The target is the siderophore-iron reductase FhuF from Pseudomonadaceae.

Target sequence: MIAALAPLYFGEFASYREVLVTRDDPRPSVSARALLEREMLDSVLRRFDPPHADGDRRALASQWSKWYLVRLIPPVVAAALVLGRTLPLAFDDIEVVLDAQGIPEAFKLPGEGGPFTAPPGDPFERFAHLLEDHLQPFVQALAAEVRLSPRVLWSNAGNYFEWFITEMARLPPLAPMLGHGRELLEAERRPDGTRNPLYKPIQYVEVSCEQRPDGLWRQRRTCCIRYRLGSIGNCDNCPLIDEPPAQASDL

Starting binder: STEAEENEVLGTHIAYVQMILAALDRGDKAEADELFAELVAALRKFSDDPKLGKQFQQVKEYLGYLH

A model of the two together, with the target as the first chain:
Amino acid sequence: MIAALAPLYFGEFASYREVLVTRDDPRPSVSARALLEREMLDSVLRRFDPPHADGDRRALASQWSKWYLVRLIPPVVAAALVLGRTLPLAFDDIEVVLDAQGIPEAFKLPGEGGPFTAPPGDPFERFAHLLEDHLQPFVQALAAEVRLSPRVLWSNAGNYFEWFITEMARLPPLAPMLGHGRELLEAERRPDGTRNPLYKPIQYVEVSCEQRPDGLWRQRRTCCIRYRLGSIGNCDNCPLIDEPPAQASDL
Amino acid sequence: STEAEENEVLGTHIAYVQMILAALDRGDKAEADELFAELVAALRKFSDDPKLGKQFQQVKEYLGYLH
């Protein structure tokens, strides 16, 4: 547990309290880079989804990455927006704690981080430790290993980033602190002129169905390719279907 | 607890956490201790609330650990 961050993670956020830890955490772990290499990754994906272990490797990796991203992104984003704190997230310095099903449950950092040395001038500065130091090399390594489009993995990341910003916005005391989070999602390009891979990952579509009585469906712009795992079907937010599924499913 | 009470607790909690961490970052343990005591006092009225009382106790434990 990083003591400086623990007070942020309470109530509905309490599950994040043990997600960002230092290397003195006693749980067995593996380096993030080694985890994504062929033999170890295939072993992990077999534990993650045994019925589909011989299925599409790209789809398995995409689904597994959802758990990696939904565990990592929220606590990092909350620390950066609410506490003004950066974290040492360099991909080559991170160890991952896996549960019995090969799902990431914690990340061991080489240090506790601290306040930004100067107030971040834009959202890319505020989230550089997440986007550039960790997500960029994570996406590159996993996409290359399983021969998946990096766009699918960035879309997974954008899904959880947008989801978490939206969840925080529902809490009036937090809503004023989310400016750089909203601006990141609305910025078409990075400061260097290249495409922002997190630009508008979600669209809200008007629908008439029982599952959405308010008439809005939160839909991803890029498919997670879950449907390639056979009997699982499309994800709840799939851009390839016209209406939300009749029943909610996992990530 | 009501939505207004939950928002008061969340807003008070976040404001004090920000100030306590800023004091600790400057090495000002005395200011951090005063701010922690103020937070505990401000939230004590919720100590018997089924939801907010549990949250108050968790906050008190973690912030006490920091100093």
């Amino acid at each position: 547990m990083i003591a400086a961050l623990a007070p942020l993670y309470f109530g509905e956020f309490a599950s994040y309290r043990e997600v960002l830890v230092t290397r003195d955490d006693p749980r067995p772990s593996v380096s993030a880079r080694a985890l994504l290499e062929r033999e170890m990754l295939d072993s992990v994906l077999r534990r993650f989804d045994p019925p589909h272990a011989d299925g599409d490797r790209r789809a398995l990796a995409s689904q597994w990455s959802k758990w990696y991203l939904v565990r990592l992104i929220p606590p990092v984003v909350a620390a950066a927006l609410v506490l003004g704190r950066t974290l040492p997230l360099a991909f080559d310095d991170i160890e991952v704690v896996l549960d019995a099903q090969g799902i990431p449950e914690a990340f061991k950092l080489p240090g506790e981080g601290g306040p930004f040395t100067a107030p971040p001038g834009d959202p890319f500065e505020r989230f550089a430790h997440l986007l550039e130091d960790h997500l960029q090399p994570f996406v590159q390594a996993l996409a290359a290993e399983v021969r998946l489009s990096p766009r699918v993995l960035w879309s997974n990341a954008g899904n959880y980033f947008e989801w978490f910003i939206t969840e925080m916005a529902r809490l009036p005391p937090l809503a004023p602190m989310l400016g750089h989070g909203r601006e990141l999602l609305e910025a078409e390009r990075r400061p260097d002129g290249t495409r922002n891979p997190l630009y508008k990952p979600i669209q809200y579509v008007e629908v008439s169905c029982e599952q959405r009585p308010d008439g809005l469906w939160r839909q991803r712009r890029t498919c997670c390719i879950r449907y390639r795992l056979g009997s699982i079907g499309n994800c709840d937010n799939c851009p390839l279907i016209d209406e939300p599924p009749a029943q909610a499913s996992d990530l | 607890s009501t939505e207004a009470e939950e928002n008061e607790v969340l807003g008070t909690h976040i404001a004090y956490v920000q100030m306590i961490l800023a004091a600790l970052d400057r090495g000002d343990k005395a200011e951090a201790d005063e701010l922690f005591a103020e937070l505990v006092a401000a939230l004590r009225k919720f100590s018997d609330d089924p939801k907010l009382g549990k949250q108050f106790q968790q906050v008190k434990e973690y912030l006490g650990y920091l100093h």

All structures and binding effects here are predictions from modelled interfaces, not measurements.

Does N7E+L10K loosen the binder's hold on the target?

Result: Yes, the predicted hold is far weaker, and the parent stays. On the binder's first helix, Asn7 rests against target Pro172 and Pro173, and Leu10 against target Phe10, Leu171 and Pro173. The candidate has no reliable bound position. This nonpolar patch probably suits charges poorly, though neither substitution is tested alone.

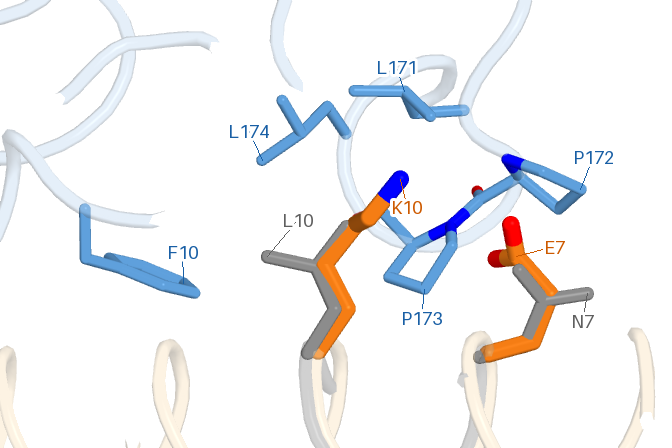
N7E+L10K is overlaid on the parent's pose, with old side chains gray, new ones orange, and target residues including Phe10 and Pro173 blue. Here and below, any dashes link polar atoms that lie close in one sampled model; some don't hold up in repeat predictions, and the text doesn't count them.

Does G11A+Q18I improve complementarity at the interface?

Result: No, predicted binding worsens sharply. In the parent's first helix, Gly11 grazes target Pro173 and Gln18 hydrogen-bonds to the backbone of target Val82. Isoleucine's side chain cannot make that bond, which may be why the candidate's placement is uncertain, although the alanine could also contribute.

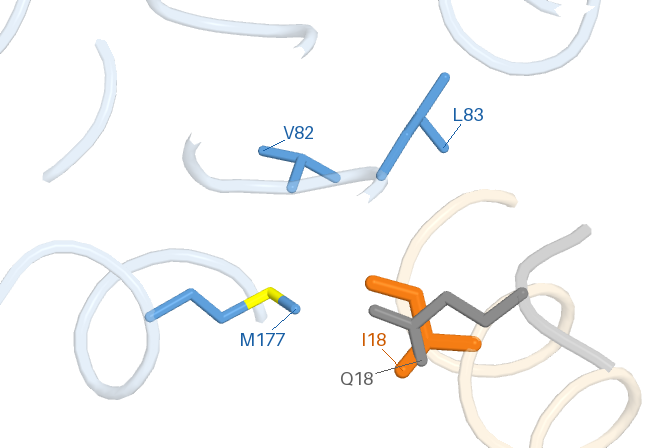
Q18I is shown with target Val82, Leu83 and Met177.

If we make I14M, do we lose affinity?

Result: Yes, predicted affinity falls steeply. Binder Ile14, on the first helix, meets target Val82, Leu174 and Met177. Methionine keeps the first two, while binder Tyr62 loses its hydrogen bond and packing with target Arg17. These changes alone do not clearly explain so large a drop.

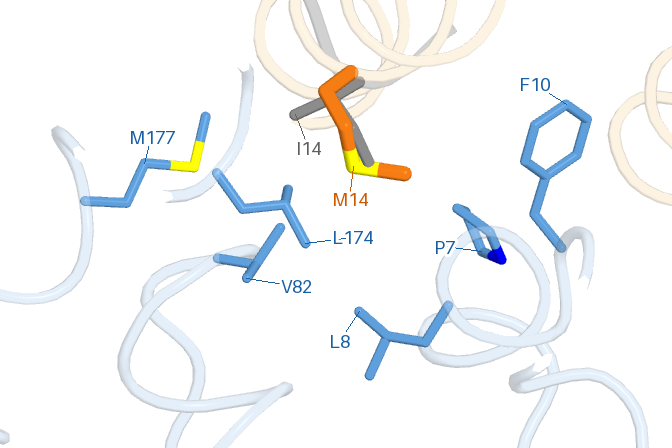
I14M is shown among target residues including Val82, Leu174 and Met177.

Does I14A reduce how well the binder holds on?

Result: Yes, the modelled hold is greatly reduced, and no dependable binding arrangement emerges. Alanine is probably too small to fill the hydrophobic space between target Val82, Leu174 and Met177.

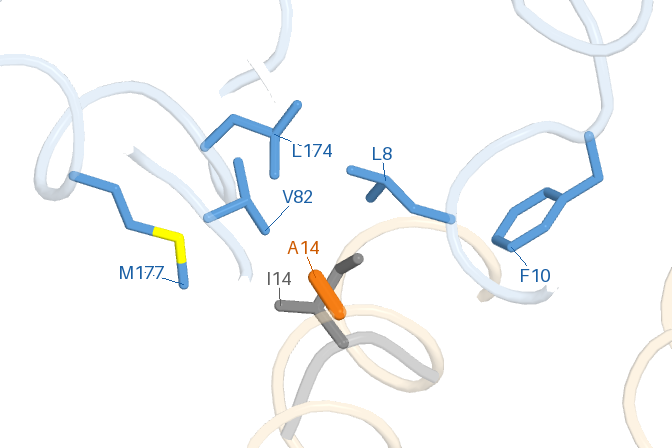
I14A appears with target Leu8, Phe10, Val82, Leu174 and Met177.

Does L66P improve the fit to the target?

Result: No, predicted binding is far worse. Leu66, in the loop at the binder's end, lies against target Ala3, whereas the proline candidate cannot be placed with confidence. Proline restricts the backbone and lacks an amide hydrogen, so it may distort this end of the binder.

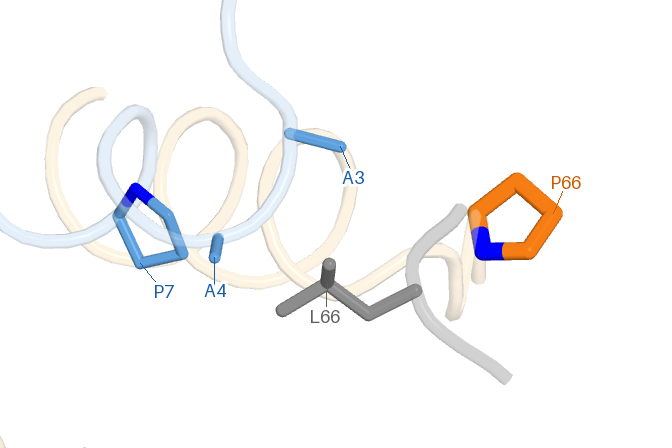
L66P is overlaid on the parent's pose beside target Ala3, Ala4 and Pro7.

If we make G11E+H13Y, does affinity drop?

Result: No, predicted affinity is about the same, and the parent stays. Like the histidine it replaces on the first helix, binder Tyr13 hydrogen-bonds to the backbone of target Pro7 and lies against target Pro7 and Phe10. Binder Glu11 meets target Pro173 more fully than glycine does. Either polar ring seems able to serve at position 13.

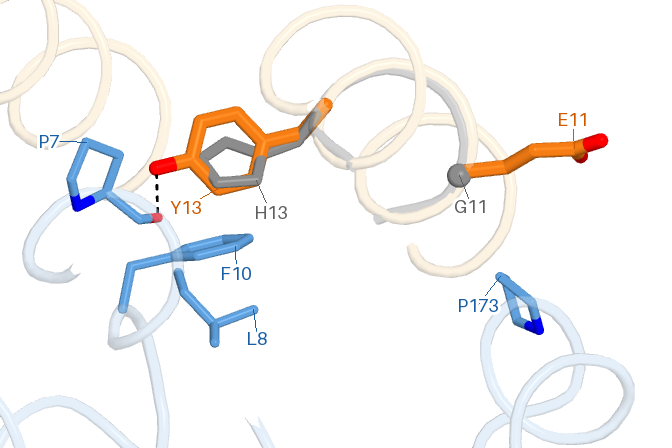
G11E+H13Y is shown with target Pro7, Leu8, Phe10 and Pro173.

Does I14Y weaken the binder's grip?

Result: No, the predicted grip becomes firmer, and this candidate becomes the parent. Binder Tyr14 keeps target Val82 and Leu174, gives up Met177, and reaches Leu8, packing against it and hydrogen-bonding to its backbone. That added reach plausibly explains the gain. Elsewhere, binder Val9 picks up target Phe10, while binder Tyr62 lets go of target Arg17.

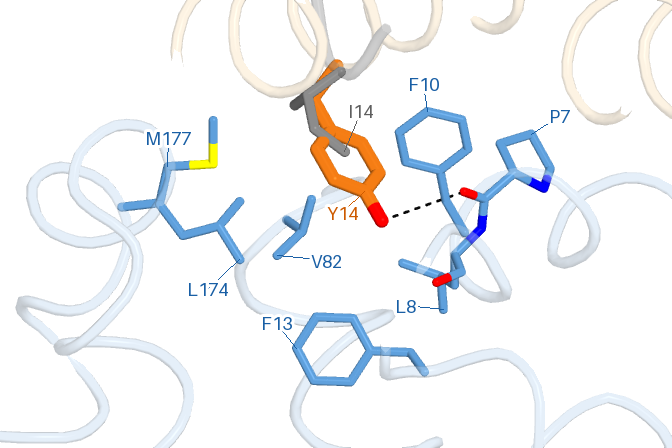
I14Y is shown among target residues including Leu8, Val82 and Leu174.

Does Y14F+Q58A make the interface more complementary?

Result: No, predicted binding worsens. Binder Phe14 adds contacts with target Phe10 and Leu83 but has no hydroxyl to bond to target Leu8. On the binder's third helix, Ala58 loses glutamine's light touch on target Phe10 and Gly11. The missing hydrogen bond is a plausible cause, but either substitution could be responsible.

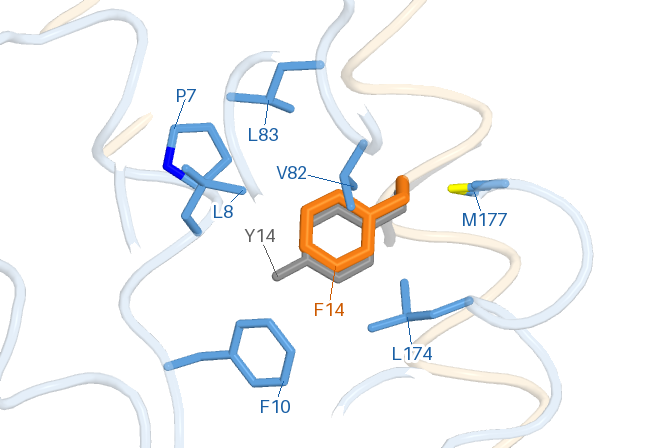
Y14F appears among target residues including Leu8, Phe10 and Leu83.

If we make L21E, do we lose affinity?

Result: Yes, predicted affinity falls a long way. Leu21, on the binder's first helix, nestles against target Ala4 and Leu83. With glutamate there, no convincing complex emerges, probably because burying a charge between nonpolar side chains is costly.

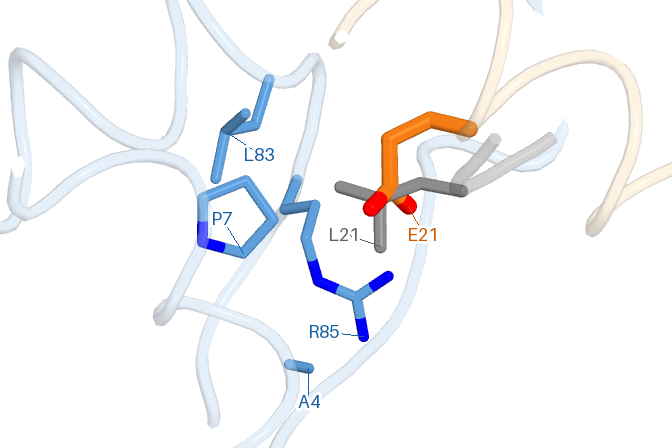
L21E is shown with target Ala4, Pro7, Leu83 and Arg85.

Does N7M+L66P loosen the hold?

Result: Yes, the computed hold is much weaker, and the bound position is uncertain. In the parent, Asn7 meets target Pro172 and Pro173, while Leu66 only brushes target Ala3, Ala4 and Pro7. L66P is the likelier cause, given its earlier result alone, but methionine's effect is unresolved.

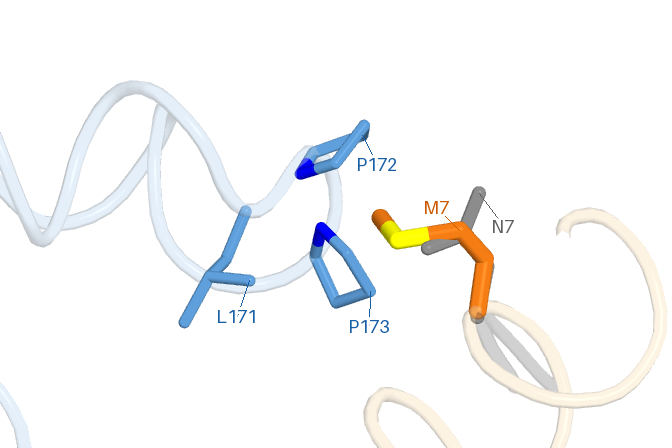
N7M is overlaid on the parent's pose beside target Leu171, Pro172 and Pro173.

Does V17S+Y62I improve complementarity?

Result: Yes, predicted binding improves, and both substitutions carry forward. Ser17, on the binder's first helix, keeps valine's contact with target Pro7. Ile62, on its third, keeps target Ala6 and Pro7 and adds Phe10, a nonpolar patch that may suit a branched side chain. Binder Leu63 and Tyr65 gain target Pro7 and Ala3 respectively, while binder Val9 loses target Phe10 and binder Tyr14 loses its bond and packing with target Leu8. Neither substitution can be credited alone.

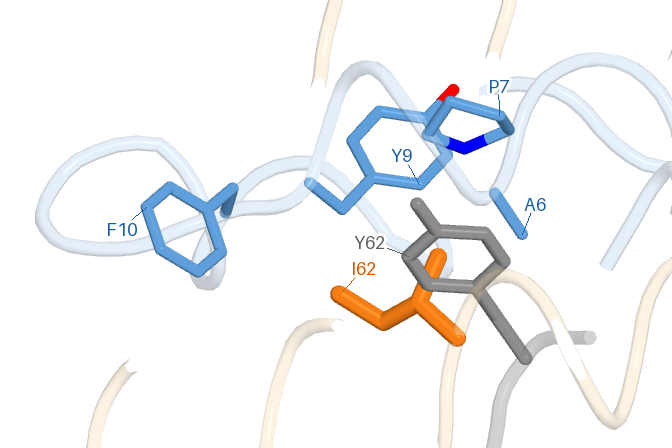
Y62I is shown with target Ala6, Pro7, Tyr9 and Phe10.

Does S17Y cost us affinity?

Result: Yes, predicted affinity drops sharply. Tyrosine touches target Pro7 just as serine does, while binder Val9 regains target Phe10 and binder Tyr65 loses target Ala3. The bulky ring may shift how the helices sit, though the contacts do not settle this.

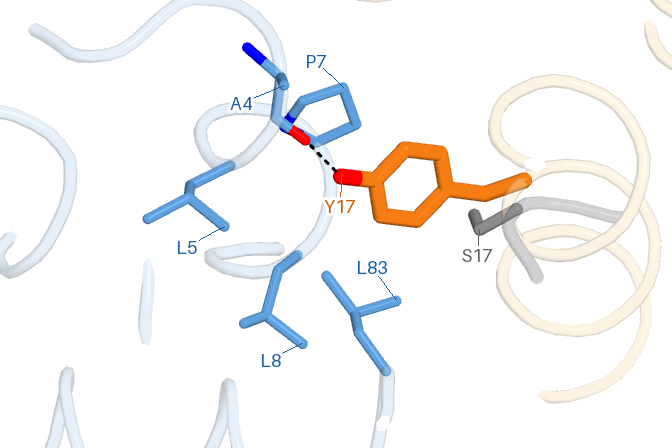
S17Y appears among target residues including Ala4, Pro7 and Leu83.

Does H13V reduce the binder's hold?

Result: Yes, the predicted hold is greatly reduced. Binder Val13 still touches target Phe10 but loses histidine's packing and backbone hydrogen bond with target Pro7. New contacts from binder Tyr14 to target Leu8 and binder Leu66 to target Ala3 apparently cannot compensate. Together with the earlier tyrosine candidate, this suggests that position 13 needs a ring able to donate a hydrogen bond.

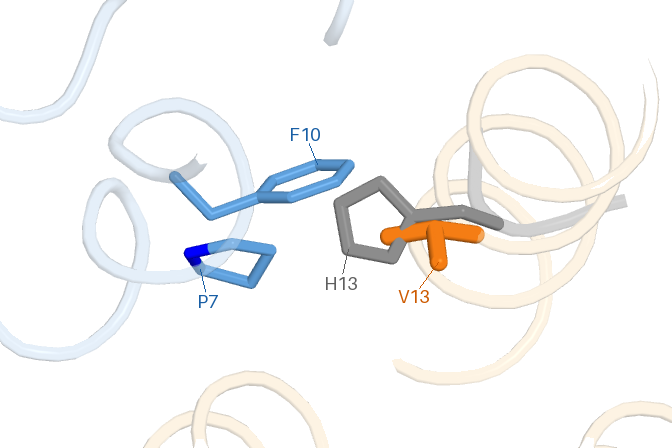
H13V is shown with target Pro7 and Phe10.

Does Y14I+F36K give a better fit?

Result: Yes, predicted binding improves, making this the new parent. Binder Tyr14, already without its bond to target Leu8, touches target Val82 and Leu174; isoleucine touches Val82 and Met177. Position 36, on the binder's second helix, has no lasting target contact before or after. Elsewhere, binder Gln58 hydrogen-bonds to the backbone of target Gly11, and target Arg17 gains a salt bridge from binder Glu61 and a hydrogen bond from binder Tyr65. Binder Leu63 leaves target Pro7. The new polar links may explain the gain, but cannot be traced to either substitution.

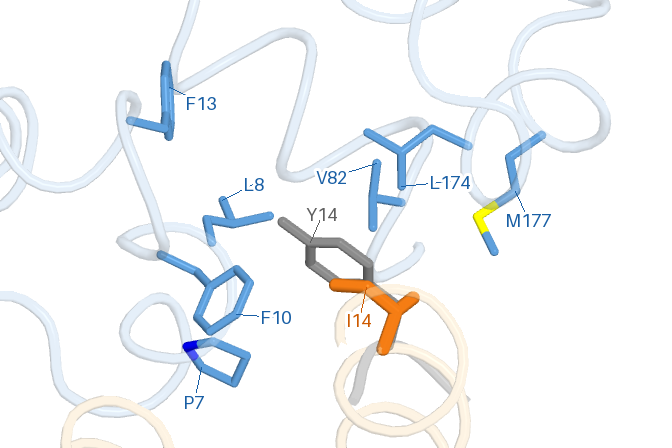
Y14I is shown among target residues including Val82, Leu174 and Met177.

If we make K29R+Q57E, do we lose affinity?

Result: No, predicted affinity is roughly kept, and the parent stays. These positions, on the binder's second and third helices, make no persistent target contact in either form, which probably explains their tolerance.

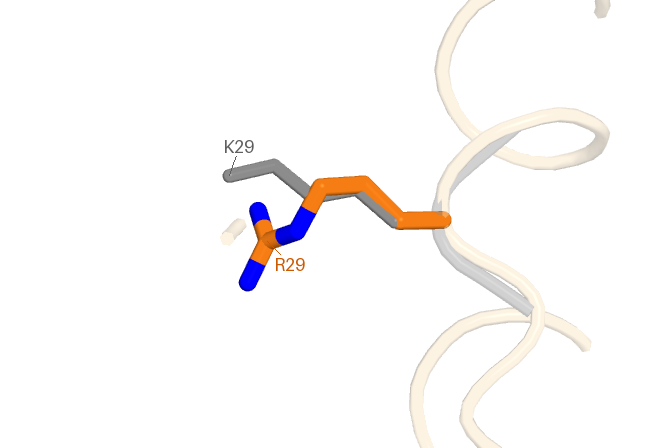
K29R is shown, with no target residue near enough to draw.

Does N7F weaken the hold on the target?

Result: No, the predicted hold is essentially unaffected, so the parent stays. Binder Phe7 keeps asparagine's contacts with target Pro172 and Pro173 and adds Leu171. Touching more of this patch brings no evident benefit.

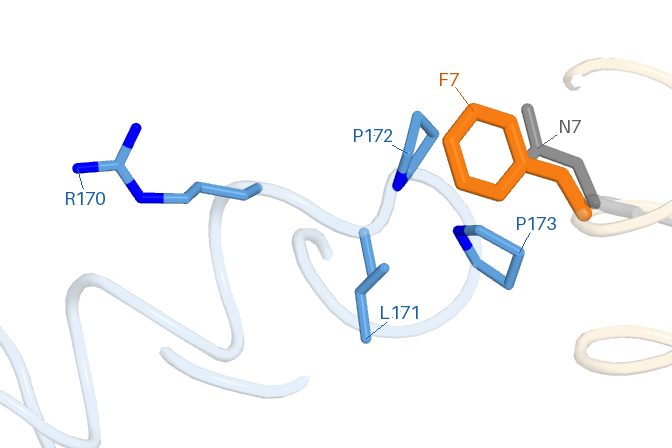
N7F appears with target Arg170, Leu171, Pro172 and Pro173.

The best design overall is the Y14I+F36K candidate, predicted to bind far better than the start, with a confidently modelled interface. Since position 14 returns to isoleucine, it differs from the start by V17S+F36K+Y62I.

Final binder: STEAEENEVLGTHIAYSQMILAALDRGDKAEADELKAELVAALRKFSDDPKLGKQFQQVKEILGYLH

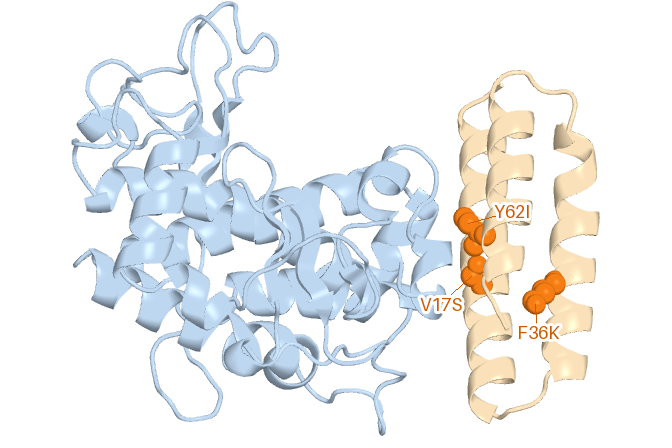
The final complex shows the target in pale blue and the binder in pale orange, with the V17S, F36K and Y62I side chains as orange spheres.

The predictions favor hydrophobic packing from the binder's first and third helices, supported by well-placed polar groups. On the first helix, binder Leu10, Ile14 and Leu21 cover nonpolar target surface around Phe10, Val82, Leu83 and Pro173. Position 14 is selective: isoleucine works, as does tyrosine when it reaches target Leu8, but methionine and alanine fare badly. A hydrogen-bonding ring at binder position 13 and glutamine at 18 engage the target's backbone, binder Asp25 pairs with target Arg85, and binder position 17 appears best kept small.

On the third helix, the favored arrangement sets binder Ile62 against target Ala6, Pro7 and Phe10, with binder Gln58 bonding to target Gly11, and binder Glu61 and Tyr65 holding target Arg17. Within the binder, the predictions argue against a negative charge at 21, a bulky ring at 17, valine at 13 and proline at 66. Less directly, paired substitutions warn against adding charges at 7 and 10 or giving up the hydrogen bond at 18.